# Side-chain requirements of a nanobody designed against NEDD8

The target is the ubiquitin-like protein NEDD8: MLIKVKTLTGKEIEIDIEPTDKVERIKERVEEKEGIPPQQQRLIYSGKQMNDEKTAADYKIQGGSVLHLVLALRGGREHQHPRNHLQAL

The starting binder is a nanobody of 119 residues: EVQLVESGGGVVQPGRSLRLSCAASGFTLSDYLMSWVRQAPGKGLEWIGDIDIDGETHYNPSLKSLVTISRDDSTNTLYLQMNSLRAEDTAIYYCAKIDFSSDPFQRLWGKGTLVTVSS

Here is the predicted structure of the unmutated complex.
């Protein structure tokens, strides 16, 4: 079944998965398309962060479902803006 | 209006514990995925952990043994408990709300609270 993964920048990717696929496998498919290691991926569906050992069926994911990819932050290039520069800690 | 206000930062000695608070107004914390994030001097943002709408927590694996996130729905306040603090934990700590109903989806950030770990 085809699902969409949306990023913070609004980019969408399509991946083909099975209901029995674990979330860790879904992250591997995302890595194949985006080059982002699975350990840096946080996949969110219906306001819940998905656990690697669960399956797509466990989260009731269907064809046409939209997952949100949020990265484990490494820099301030997402659409969010912390209020301070850190030069004066 | 919608606001997030972090508090509880300060100077602490290494090895001590500290609990940070994030007071939310204008929305209900339990309706959103809430995050704690920090930024050390001269570094990028580092994700600490989340609490989701079901109250389930997920943590950065490198910090998992040192931190605990909780939420008090009666006071609309998010907490970050930090244990065994080290000098490298010196940072500005932020809470963040993630709103997935926007396209592109957006975060609301608090003002931050400074934690300095120094002997």
């Amino acid at each position: 079944m085809l699902i969409k993964v949306k990023t913070l920048t609004g980019k969408e990717i399509e991946i083909d998965i099975e209901p029995t696929d674990k979330v860790e496998r879904i992250k591997e498919r995302v890595e194949e398309k985006e080059g982002i290691p699975p350990q840096q991926q946080r996949l969110i569906y219906s306001g819940k962060q998905m656990n690697d050992e669960k399956t797509a069926a466990d989260y009731k994911i269907q064809g046409g479902s939209v997952l949100h990819l949020v990265l484990a932050l490494r820099g301030g290039r997402e659409h969010q803006h912390p209020r301070n520069h850190l030069q004066a800690l | 209006e919608v606001q997030l206000v972090e508090s509880g930062g300060g100077v602490v000695q290494p090895g001590r514990s500290l609990r940070l608070s994030c007071a939310a107004s204008g929305f209900t914390l339990s309706d959103y995925l809430m995050s704690w994030v920090r930024q050390a001097p001269g570094k990028g943002l580092e994700w600490i952990g989340d609490i989701d709408i079901d109250g389930e927590t997920h943590y950065n694996p490198s910090l998992k043994s040192l931190v605990t996130i909780s939420r008090d729905d009666s006071t609309n306040t998010l907490y970050l408990q930090m244990n065994s603090l080290r000098a490298e934990d010196t940072a500005i700590y932020y809470c963040a709300k993630i709103d997935f109903s926007s396209d592109p989806f957006q975060r609301l950030w608090g003002k931050g609270t400074l934690v300095t770990v120094s002997s």

The site spans the target's β-sheet face around I44, H68 and V70, with L8 on an adjoining loop. This largely hydrophobic patch is bordered by basic K6, R42 and K48 and polar Q49 and N51. The binder's CDR3 and CDR1 cover the patch, CDR2 meets much of the border, and the framework lies toward the target's tail. Numbering is sequential along each chain and follows no antibody scheme. All structures and binding outcomes are computed, and none has been tested experimentally.

1. Relative to the starting design, R107I is computed to be flat for binding. In CDR3, R107 sits near the like charge of target R42, whereas isoleucine rests against target L8. The exchange looks chemically favorable but brings no clear benefit here, and it is not kept.

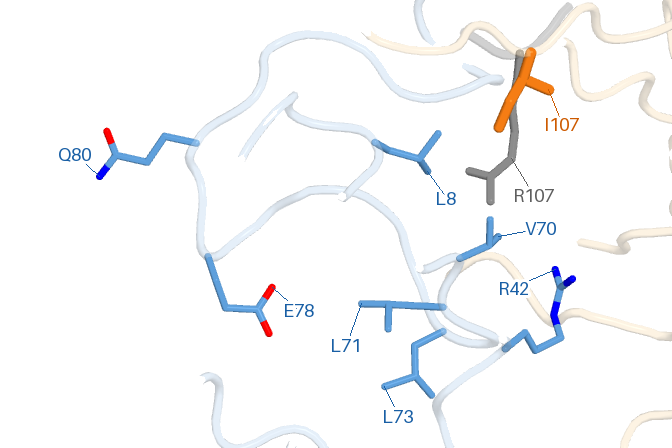
R107I is shown near target L8, R42 and V70, with the old side chain in gray, the new one in orange and target residues in blue. Throughout, dashed lines are the polar contacts of just the one model drawn; the text counts only contacts that most of the models share.

2. For the modelled complex, D50T is an affinity-reducing change. D50 in CDR2 forms a salt bridge with target R42, which neutral threonine cannot replace. That loss is a plausible cause, although the candidate cannot be placed reliably on the target.

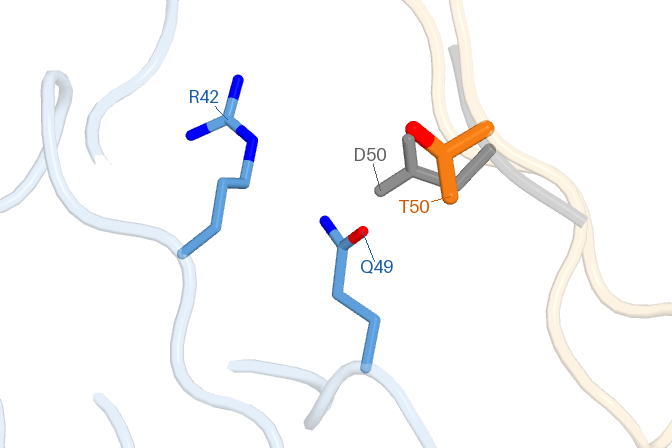
D50T is shown with target R42 and Q49.

3. The I98F candidate is predicted to gain affinity. I98 in CDR3 only grazes target R42, while phenylalanine lies against target V70, suggesting that the larger side chain reaches hydrophobic surface that isoleucine misses. Binder E46 also gains a salt bridge to target R74. This becomes the best design so far.

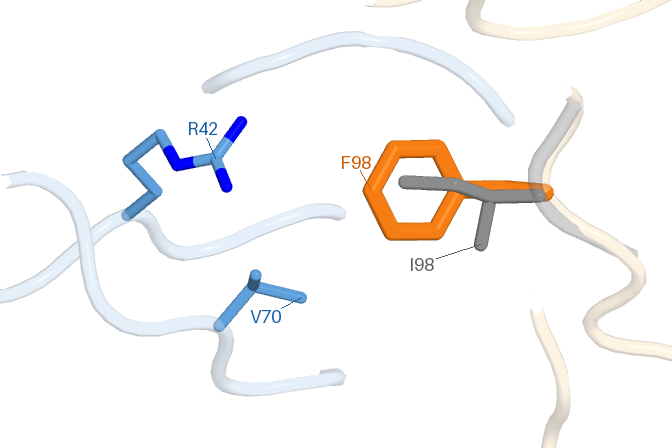
I98F is shown with target R42 and V70.

4. With F98 in place, R107I is computed to be positive for binding. Contact with target L8 again replaces the like-charge pairing with target R42. This time binder F100 also reaches target V70, binder L45 meets target L73, and binder G44 forms a backbone hydrogen bond with target G76, although binder E46 loses its salt bridge. The substitution's value thus appears to depend on its neighbors. Both F98 and I107 are carried forward.

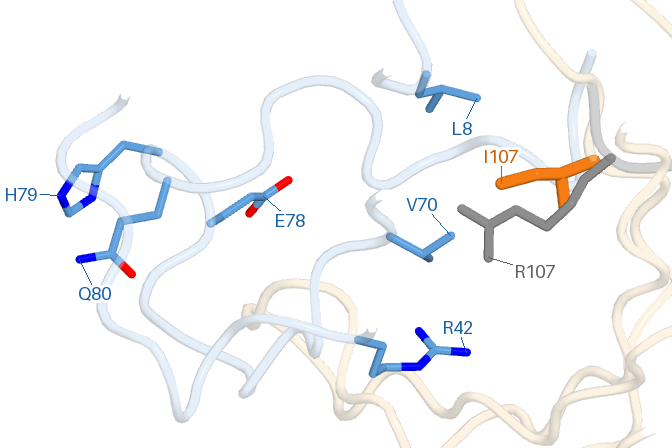
R107I is shown with target L8, R42 and V70.

5. Together, F100S and D103W are predicted to reduce affinity sharply against the best design so far. In CDR3, F100 covers target I44, H68 and V70, and D103 pairs with target K6. The candidate gives up both a ring and a charge, and its binding geometry is uncertain, so the effects cannot be separated.

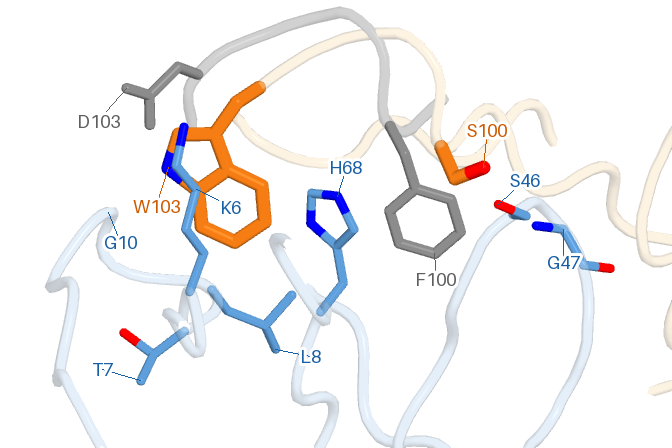
F100S and D103W are shown with target K6, L8 and H68.

6. The candidate combining I53V and F105I loses much of its predicted affinity. In CDR2, V53 keeps the backbone hydrogen bond to target G47 but leaves target K48. In CDR3, F105 touches target T7, L8, H68 and V70, of which isoleucine retains only L8 and H68. The binder shifts, losing contacts that include its S35 hydrogen bond to target R42. Either smaller side chain may contribute.

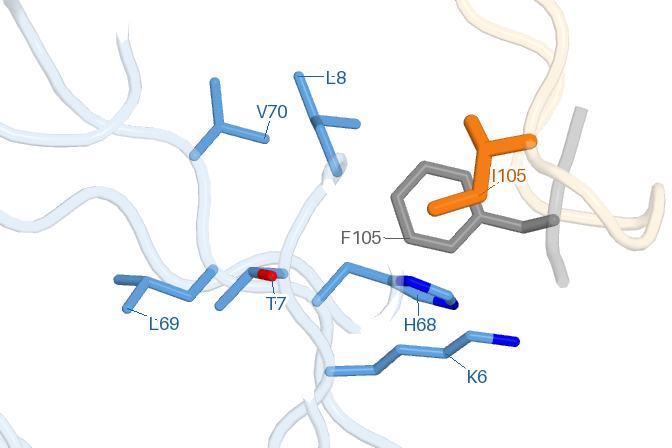
F105I is shown with target T7, L8, H68 and V70.

7. D103W alone is computed to be strongly negative for binding. Tryptophan spreads across target K6, G10, K11 and E12 but forfeits the salt bridge to that lysine. Broader contact seems a poor replacement for charge pairing at this polar edge.

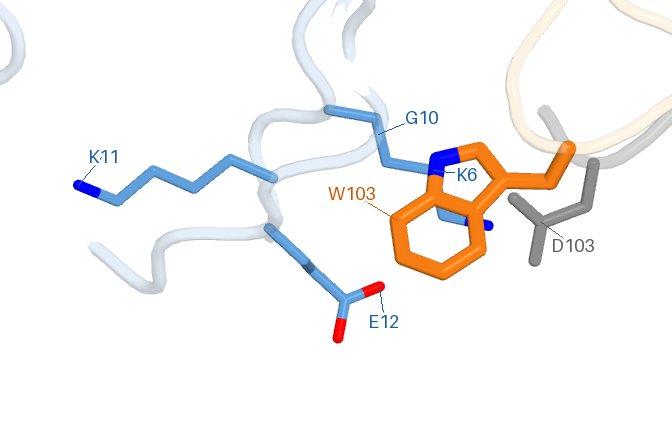
D103W is shown with target K6, G10, K11 and E12.

8. In the modelled complex, F100Y reduces affinity greatly. Tyrosine keeps target H68 but moves from target I44 and V70 toward S46 and G47, and the whole binder shifts. The added hydroxyl may be difficult to bury against the hydrophobic patch.

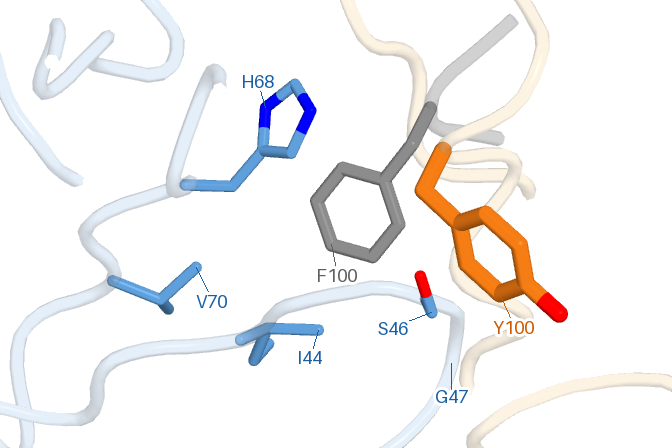
F100Y is shown with target I44, S46, G47, H68 and V70.

9. The candidate carrying L33N and D52E suffers a large predicted loss of affinity. L33 in CDR1 rests on target I44, while D52 in CDR2 lies against target K48 and hydrogen-bonds to the backbone of target Q49. Added polarity at 33 or added length at 52 could be responsible, but no dependable structure distinguishes them.

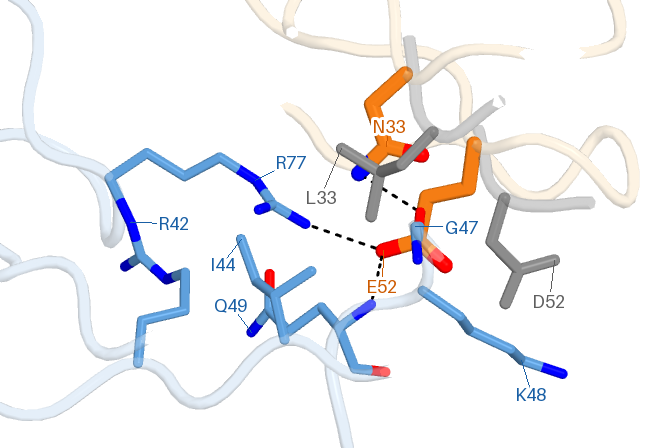
L33N and D52E are shown with target I44, K48 and Q49.

10. Against the best design so far, F98V is computed to be strongly negative for binding. Valine is probably too short to reproduce the ring's contact with target V70, although its actual placement remains unresolved.

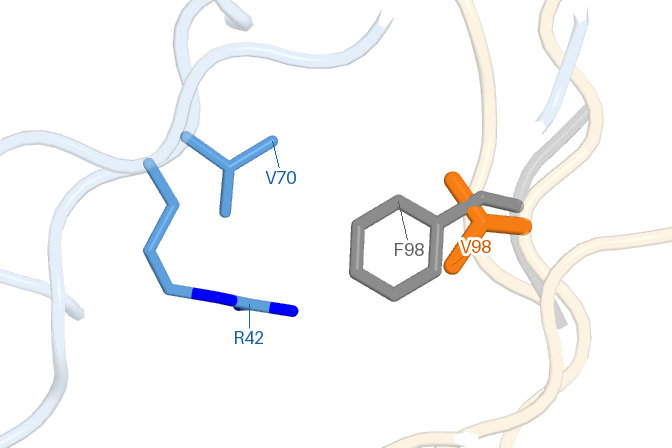
F98V is shown with target R42 and V70.

11. E56R is predicted to be a strongly affinity-reducing change. E56 in CDR2 hydrogen-bonds to target N51, whereas arginine finds no lasting partner, and binder S35 loses its bond to target R42. A positive charge may also be unwelcome near this basic border.

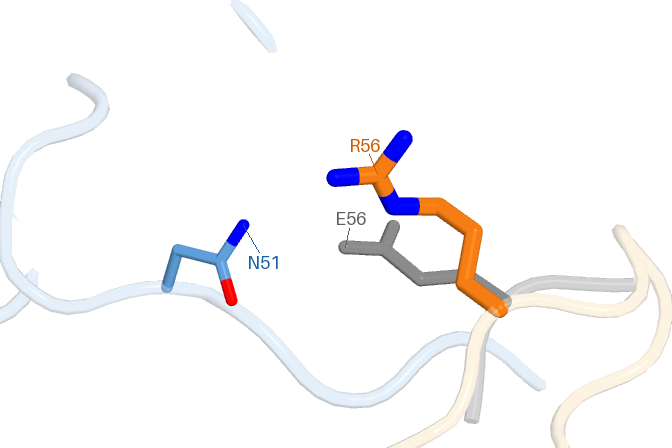
E56R is shown with target N51.

12. The P104S candidate is expected to lose considerable affinity. P104 in CDR3 sits against target T9, and the serine variant has no well-defined bound arrangement. Because proline restricts the backbone, it may hold its neighbors D103 and F105 in position.

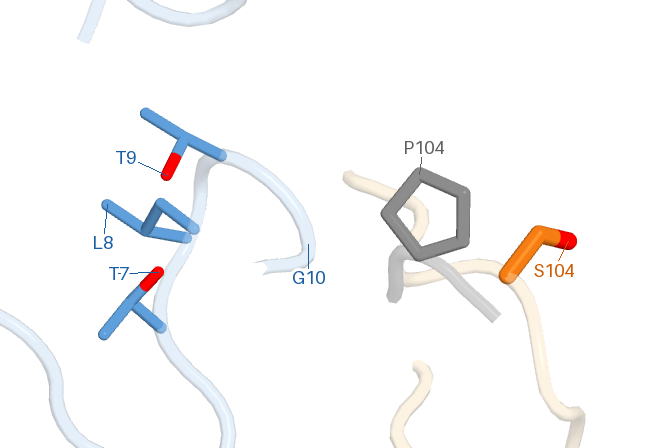
P104S is shown with target T7, L8, T9 and G10.

13. P104R is computed to be strongly negative for binding. The model cannot establish what replaces proline's contact with target T9. Similar results for a small polar and a long charged residue suggest that losing proline itself is what matters.

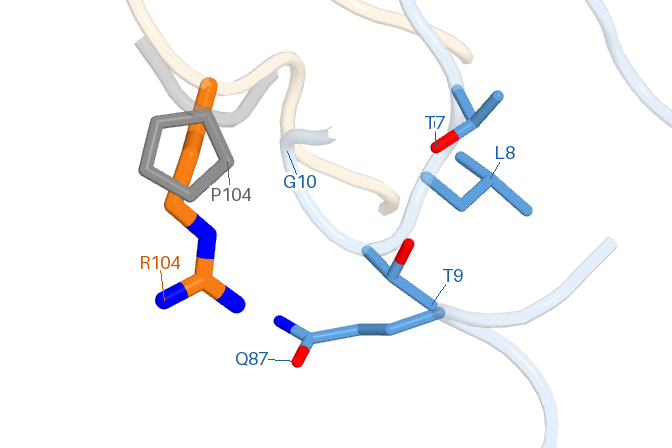
P104R is shown with target L8, T9, G10 and Q87.

14. For the modelled complex, H58Y with D103S reduces affinity. In CDR2, H58 contacts target Q49 and hydrogen-bonds to target N51; tyrosine stays on Q49 and bonds to its backbone instead. S103 merely brushes target K6 and G10. The missing salt bridge is a likely cost, consistent with D103W, but neither substitution is isolated.

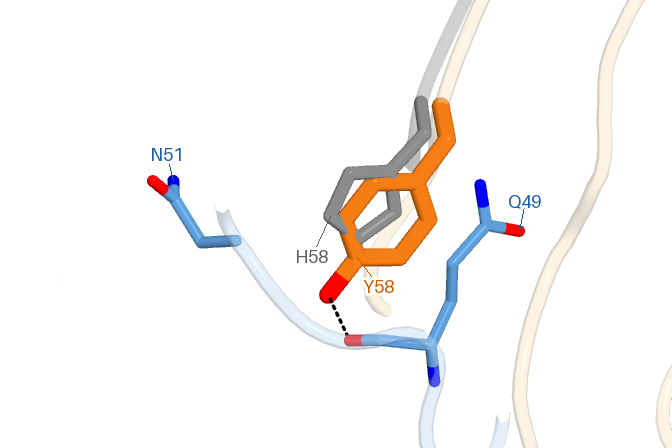
H58Y is shown with target Q49 and N51.

15. The F98L candidate is predicted to lose affinity. Leucine meets target L89 instead of V70, while binder F105 loses target T7 and binder I107 loses target L8. The ring at 98 may therefore help seat the rest of CDR3.

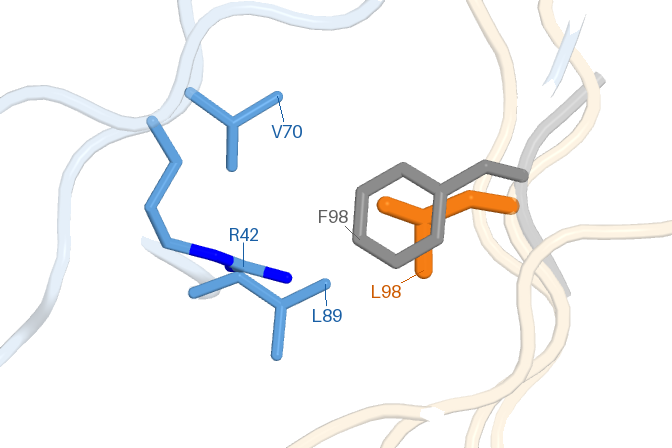
F98L is shown with target R42, V70 and L89.

16. F105L is computed to be strongly negative for binding. Leucine retains target L8 but gives up T7, H68 and V70. The binder shifts, and its W47 loses a backbone hydrogen bond to target L73. Hydrophobicity alone appears insufficient where a ring spans the target's loop and sheet.

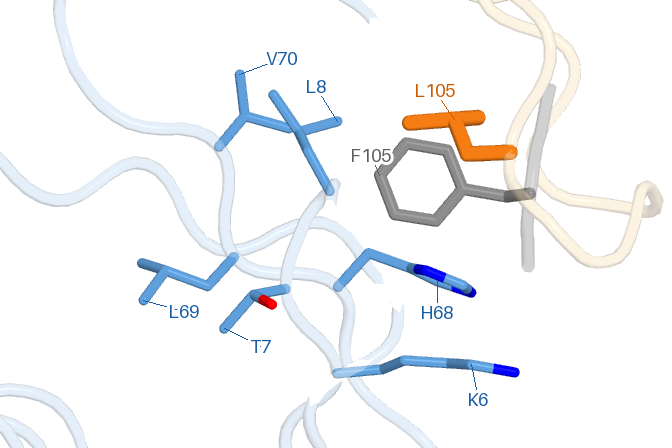
F105L is shown with target T7, L8, H68 and V70.

17. Combined, H58E and F105V greatly reduce modelled affinity. E58 stays against target Q49 without the hydrogen bond to target N51, and V105 reaches only target L8. New contacts from binder D50, D52 and E56 to target Q49 do not compensate. The result fits the other replacements of F105, though E58 may share responsibility.

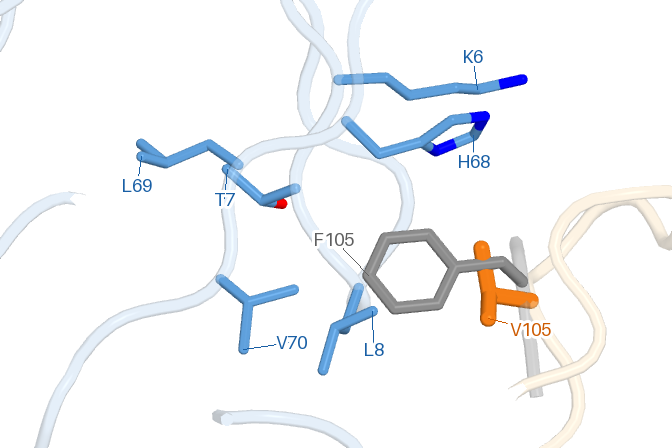
F105V is shown with target T7, L8, H68 and V70.

18. The F100W candidate loses much of its predicted affinity. Tryptophan keeps target I44 and H68 but not V70, and the hydrogen bonds from binder S35 and W47 to the target disappear. Taken with F100Y, this suggests a space closely fitted to phenylalanine.

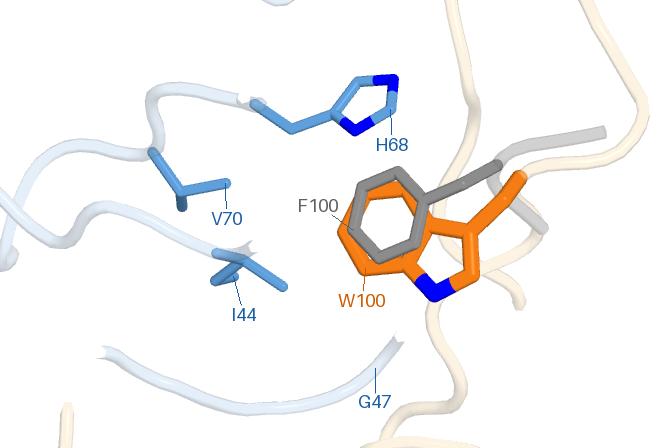
F100W is shown with target I44, G47, H68 and V70.

19. The candidate with L33F and H58F is predicted to gain affinity. F33 retains target I44 and adds Q49, while F58 lies against target Q49 and N51 without histidine's hydrogen bond. The rings may cover these amide side chains more fully, but neither substitution can be credited separately. Both are kept.

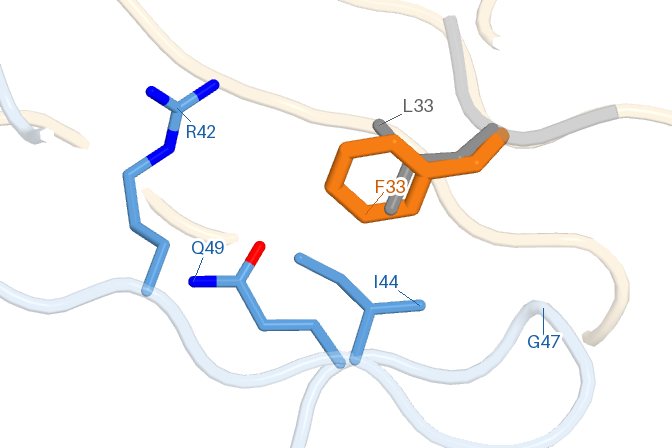
L33F is shown with target R42, I44, G47 and Q49.

The best design overall carries L33F, H58F, I98F and R107I: EVQLVESGGGVVQPGRSLRLSCAASGFTLSDYFMSWVRQAPGKGLEWIGDIDIDGETFYNPSLKSLVTISRDDSTNTLYLQMNSLRAEDTAIYYCAKFDFSSDPFQILWGKGTLVTVSS

Its predicted binding is far better than that of the start, and its interface is modelled with moderate confidence.

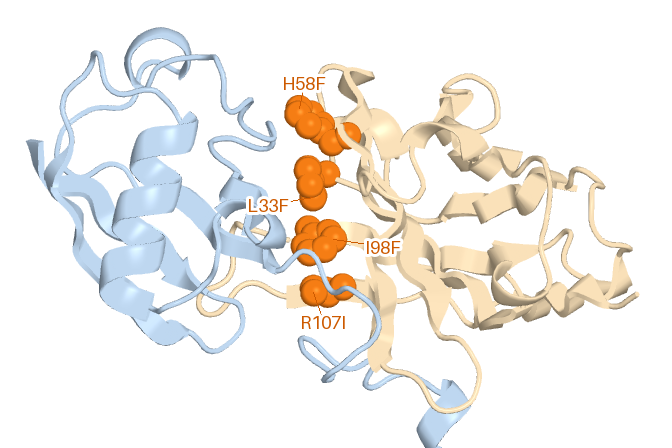
The final complex is shown with the target in pale blue, the binder in pale orange, and the L33F, H58F, I98F and R107I side chains as orange spheres.

The predictions favor a binder that covers target L8, I44, H68 and V70 with phenylalanines at CDR3 positions 98, 100 and 105. These are supported by proline at 104 and, once F98 is present, isoleucine at 107. Phenylalanines at binder 33 and 58 are favored as a pair near target Q49. Around this center the predictions favor acidic side chains, with binder D50 facing target R42 and binder D103 facing target K6; binder D54 similarly pairs with target K48, but is not varied. The changes to avoid are aliphatic replacements at 98 or 105, larger rings at 100, loss of proline at 104, charge reversal at 56, and removal of the acids at 50 or 103.